# Designing a minibinder against a Bacillaceae glutaredoxin family protein

This site on a Bacillaceae glutaredoxin family protein is mostly loop, mixing greasy side chains with charges and exposed backbone. A binder must cover the nonpolar patches without stranding polar groups. All structures and outcomes here were computed, not measured.

Target: MLLLYTIEGCSQCHKVKGRLNSLSLPFIERNILKHKSLAAELQAINGEVVIPALRADNKIFTGCQLNKILKDENVHELHLYVDGC

Starting binder, 92 residues: NLKKFLKAIIEKEAEDGKVLREAMMLFAKENGDFFKSSRAINLMAQAALAPTEKNFEEFLSSLSKDEQKAFRKALKEALKNHPEYADIEKNQ

Structure prediction before any mutation:
């Protein structure tokens, strides 16, 4: 299962959502402005609140690692999390 | 005046930040194209995590004067959905 942590008005978040949609990768959006706990959850998992953040099971991708995993040569790894293992 | 308005809301919410997050969401919907700066996004995320005067002052410092006016309008709109805060709205 893929989870995408977002914030309202974030242009990089829009680009990541568009990329995931174009790859037919289902995800759940977790907008940190909608619930107090989501920002705290992200800080607890990642050590800091960085947006956007893509969570795949026990792994989290932010910044450079997120850009890397979304490249054509790497994106097949994300399909493993949506195919049920 | 915006700082005084913001301080009153923060104190009333006891740093819960629900009204402030709603205001940030309303503001972002109206000004989404202006929120392409990673600095403004990071400051808004930090204010969502810890809704303190300091964090909101830093967020506001990343905004133009017109954007600050839009944020004040968003604060007023968010307050209308929370009748427990009616006294704060009347003073603005």

Changes always refer to the binder, and target residues are labelled as such.

## Trial 1: M25W, K29Q, K36P, L49P

In helix 2, M25 lay against target E8, L33 and K34, and K29 against E8. K36 grazed target S11, while L49 covered target A39, A40, Q43 and V49. With these changes, predicted affinity fell sharply. No reliable pose emerged, perhaps because the prolines disrupted helices 3 and 4.

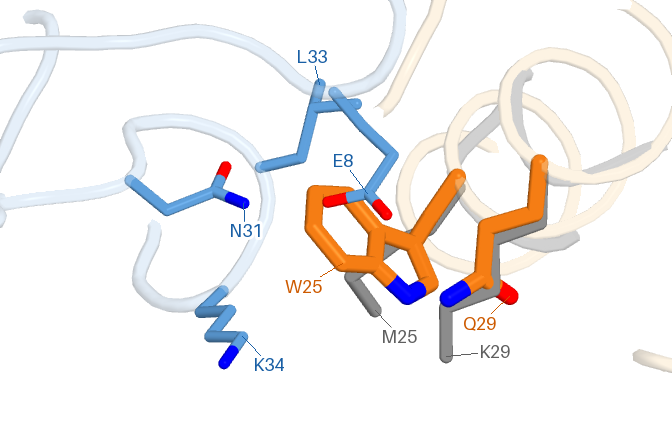
M25W and K29Q, overlaid on the earlier pose near target E8, L33 and K34, with old side chains gray, new ones orange and target residues blue. These views use one predicted model apiece and draw its polar contacts as dashes; the description keeps to bonds found in a majority of the models.

## Trial 2: A14P, L20P, I41N, L49Y

A14 and L20 had no steady contacts; in helix 4, I41 met target I7 and C10, and L49 the patch around target V49. The variant was predicted to stick worse than the starting design. N41 and Y49 kept those partners, so the cost may have come from proline in helix 2.

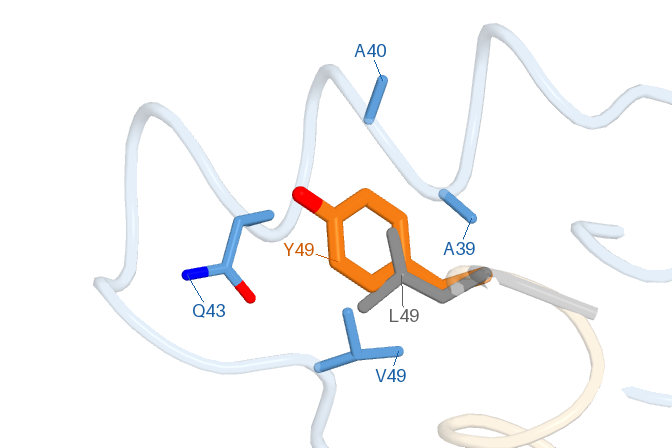
L49Y beside target A39, A40, Q43 and V49.

## Trial 3: N1S, A28G

N1 had no lasting contact, and A28 in helix 2 rested on target E8. Computed affinity afterwards stood above the starting design's, and both changes were kept. G28 only brushed target E8 and G9, while N42 gained packing on target V50 and a hydrogen bond to the target's I51 backbone. Losing the methyl may have let the binder settle differently.

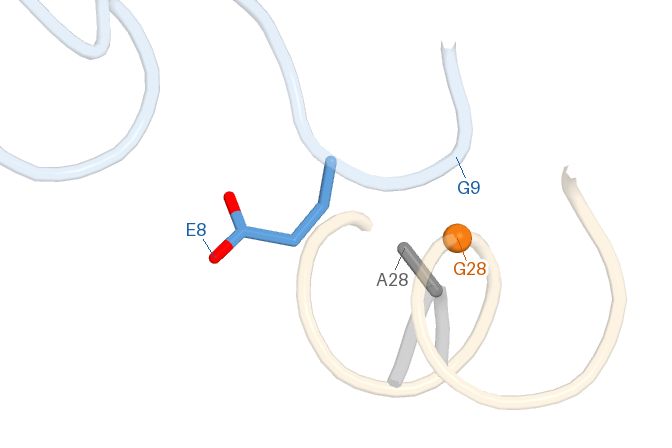
A28G beside target E8 and G9.

## Trial 4: K29R, F35M

K29 now barely reached target E8, and F35 in helix 3 had no steady partner. The changes left the binder about as potent, by prediction, as the best design so far, and were not kept. R29 packed against target E8 and M35 against G9, apparently adding little.

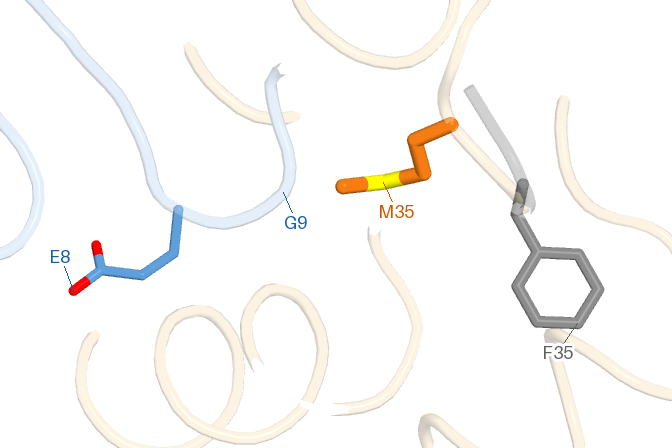
F35M beside target E8 and G9.

## Trial 5: F35M, I41A, S62L

F35 and S62 lacked stable contacts, whereas I41 touched target I7, C10 and I51. Modelled binding was compromised. M35 met target I7, G9 and C10 and hydrogen-bonded through its backbone to target S11, but A41 only skimmed its partners, possibly offsetting that gain.

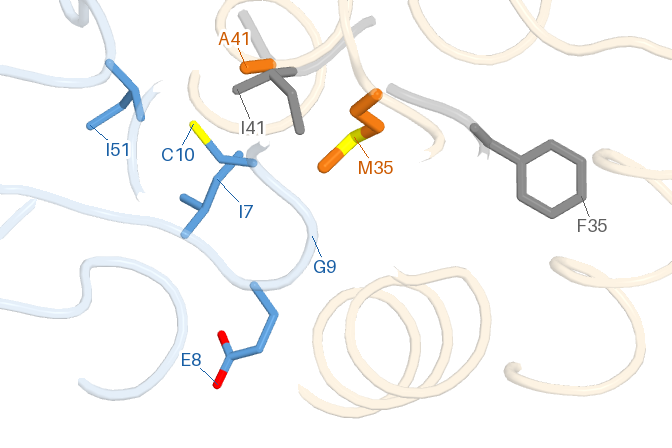
F35M and I41A near target I7, G9, C10 and I51, with the old binder overlaid on the new pose.

## Trial 6: R21Y, K36S, Q46S, A48F

R21 in helix 2 lay on target L33 and K36. Binder K36, Q46 and A48 grazed target S11, V49 and L33, respectively. Predicted affinity dropped steeply. Y21 turned to target E8 and K34, F48 took over L33 and K36, and S36 lost contact. The two rings may have displaced a useful arginine interaction.

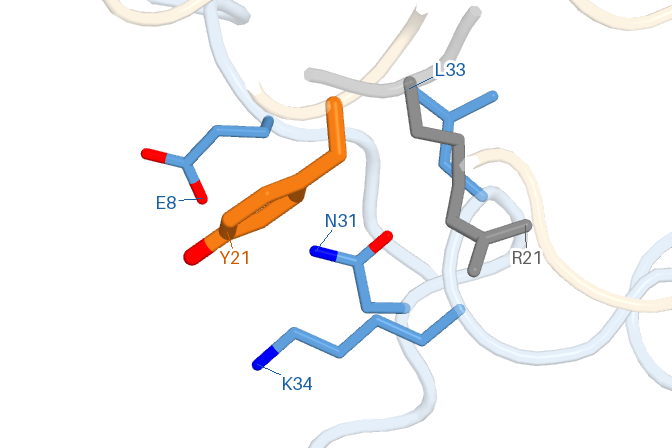
R21Y near target E8, L33 and K34, with the old binder overlaid on the new pose.

## Trial 7: E15D, R21F, M25Q, A45M

The backbone of loop residue E15 hydrogen-bonded to target K36. R21 and M25 shared target L33, and A45 in helix 4 lightly touched target I7, I32, V49 and I51. This variant was expected to stick far worse than the best design so far. F21 and Q25 still reached L33, but the pose shifted, D15 lost the bond and M24 left L33. M45, now against target I32, A39 and V49, may have acted as a wedge.

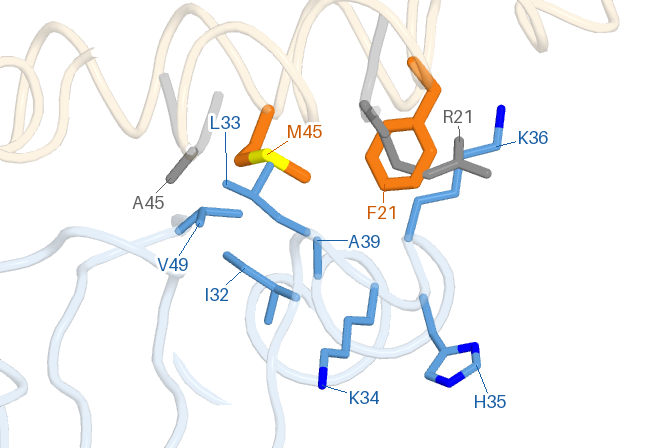
R21F and A45M near target I32, L33, K36, A39 and V49.

## Trial 8: D16P, M24I, A45I, L49Q

D16 brushed target K36, M24 rested on target L33, and A45 and L49 bordered target V49. Computed affinity ended far below that of the best design so far. No pose was dependable; branched isoleucines may have fitted poorly at these helical positions.

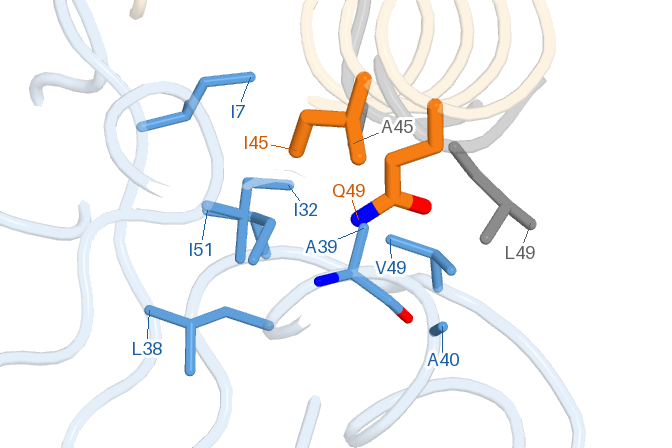
L49Q and A45I, overlaid on the earlier pose near target I7, I32, A39 and V49.

## Trial 9: K29R, S62L

K29 grazed target E8, and S62 in helix 5 had no steady partner. The pair made the binder much less potent in the prediction. Yet R29 formed a salt bridge with E8, and I41 gained target Q12. The contacts do not explain the loss.

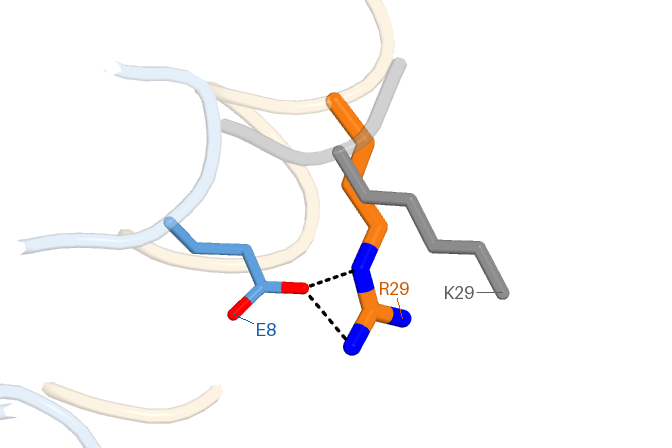
K29R beside target E8.

## Trial 10: F35M, I41A, L49A, E89A

F35 and E89 lacked steady contacts, while I41 packed around target C10 and L49 around target V49. Modelled binding improved, and all four changes were carried forward. M35 formed a backbone-to-backbone hydrogen bond with target G9, A41 retained C10, and A49 made only light contact. A45 now packed on target I7, and Q46 hydrogen-bonded to the target's V49 backbone. Trimming both 41 and 49 may have seated helix 4 better, since F35M and I41A had brought no benefit in trial 5.

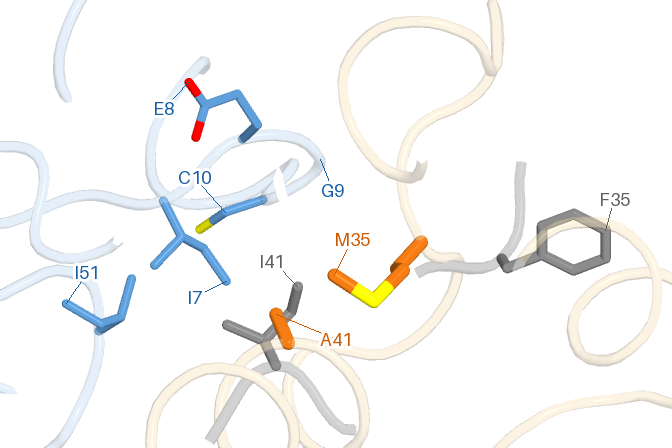
I41A and F35M near target I7, G9, C10 and I51.

## Trial 11: A41I, M44L, A48V

Along helix 4, A41 touched target C10, M44 touched I7 and A48 grazed L33. Predicted affinity decreased greatly. I41 added target I51, L44 kept I7 and V48 met I32, but A45 left I7 and Q46 lost its hold on target V49. Extra bulk probably unseated the helix.

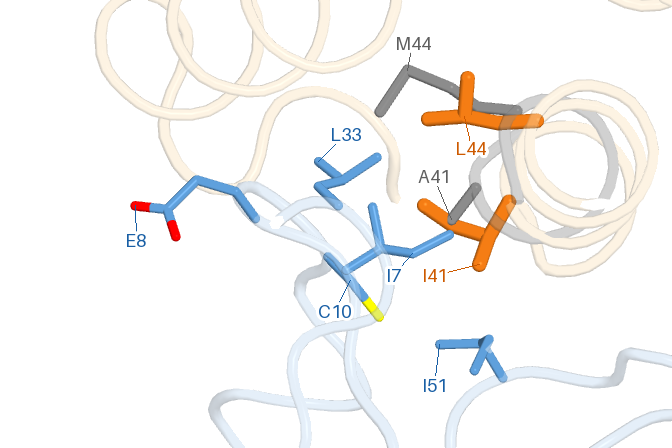
A41I and M44L near target I7, C10, L33 and I51.

## Trial 12: S38A, A41T, Q46M

S38 brushed target Q12, A41 met target C10, and Q46 bonded to the target's V49 backbone. The variant was predicted to stick much more weakly than the best design so far. T41 added target I7 and I51, while A45 lost I7. M46 still packed on V49, but its side chain cannot donate a hydrogen bond, a plausible cost.

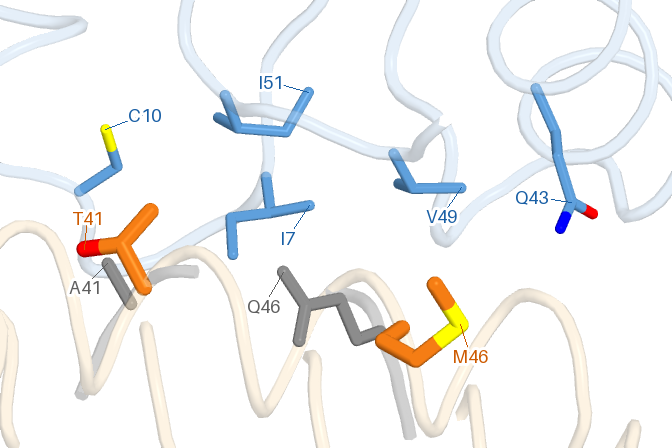
A41T and Q46M near target I7, C10, V49 and I51.

## Trial 13: E15Q, M24F, F34I, A45R

E15 bonded to target K36, M24 lay on target L33 and A45 on I7, and F34 in helix 3 covered target G9, C10, S11 and H14. Computed affinity stood far below that of the best design so far. No trustworthy pose remained; arginine likely suited the tight, nonpolar space at 45 poorly.

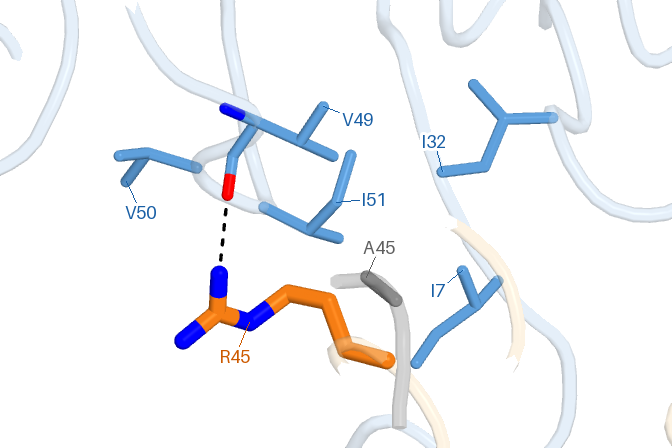
A45R near target I7, I32, V49 and I51.

## Trial 14: M35I, A45S

M35 packed on and bonded to target G9, and A45 sat against target I7. Predicted potency was far lower. I35 kept G9 and added a backbone bond to target S11, but S45 barely touched its neighbours, A41 left target C10 and Q46 left target V49. Even a small hydroxyl may be unwelcome here.

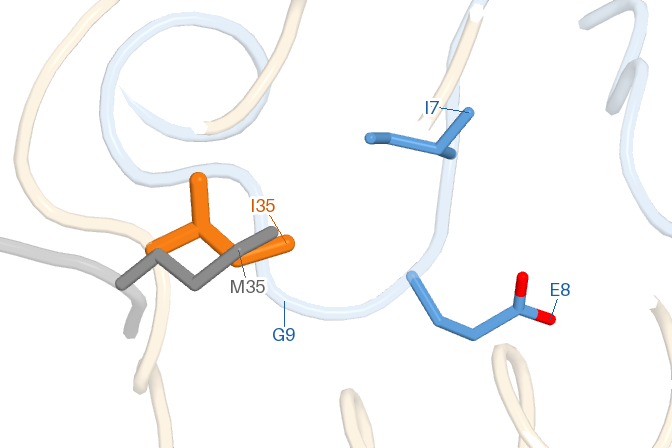
M35I beside target I7, E8 and G9.

## Trial 15: K29R, F56L, S62L

K29 now packed on target E8; F56 and S62 in helix 5 had no steady contacts. Modelled binding improved, and the changes were kept. R29 formed a salt bridge with E8, and M35 gained target I7 and a backbone bond to S11, although A41 and M44 lost contacts. The same bridge appeared in trial 9, so F56L or the changes from trial 10 presumably made the difference.

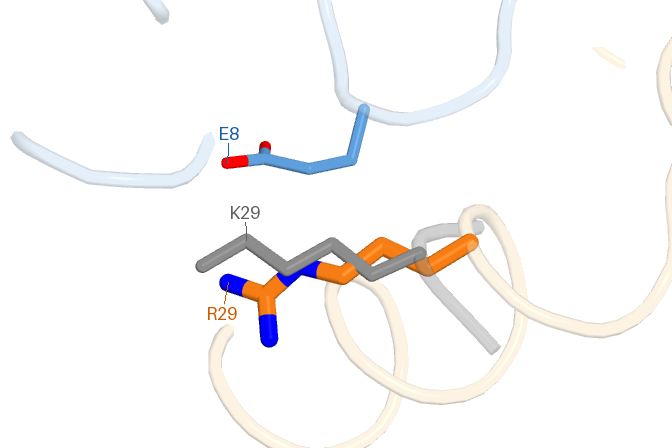
K29R beside target E8.

## Trial 16: R21K, G28N, S38N

R21 hydrogen-bonded to the target's L33 backbone and lay on target K36. G28 skimmed target E8 and G9, and S38 skimmed Q12 and I51. Predicted affinity fell sharply. K21 kept only its packing on L33. Both asparagines made contacts, but M35 and A45 left target I7 and N42 lost its packing on I51. Lysine's shorter reach or crowding by the asparagines could be responsible.

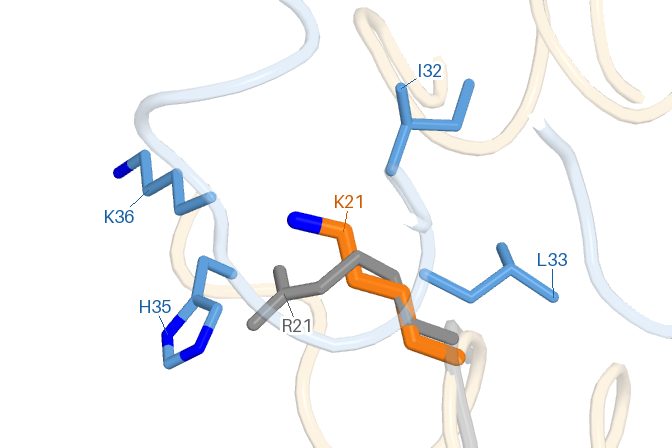
R21K near target I32, L33 and K36.

## The final design

The best design came from trial 15. It carried N1S, A28G, K29R, F35M, I41A, L49A, F56L, S62L and E89A, and was predicted to bind far better than the start, with a confidently modelled interface.

Final binder: SLKKFLKAIIEKEAEDGKVLREAMMLFGRENGDFMKSSRAANLMAQAAAAPTEKNLEEFLSLLSKDEQKAFRKALKEALKNHPEYADIAKNQ

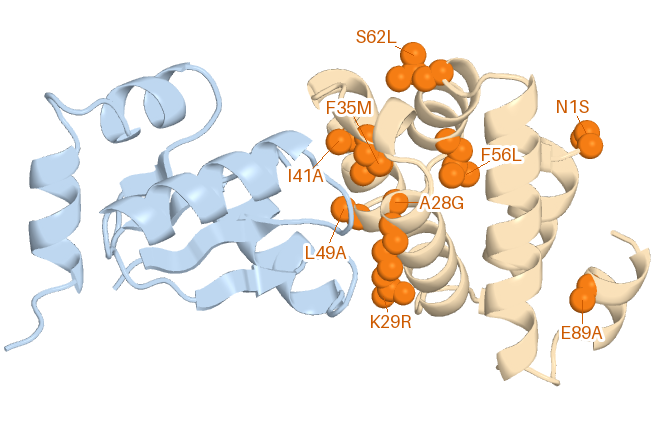
The final complex, with the target pale blue, the binder pale orange and side chains that differ from the start as orange spheres.

## What this target wants

Along helix 2, the predictions favored R21 bonding to the target's L33 backbone, methionines at 24 and 25 covering L33, glycine at 28 and, in the final context, R29 pairing with target E8. Nearby, E15's backbone held target K36, and M35 covered target I7 and G9 while its backbone bonded to S11.

On helix 4, they favored alanines at 41, 45 and 49, with the amides N42 and Q46 bonding to the target backbone at I51 and V49.

They disfavored helical prolines, replacing R21, anything larger or more polar than alanine at 45, and renewed bulk at 41. Because the changes came in groups, these preferences remain inferences, and extra contacts alone did not ensure better predicted binding.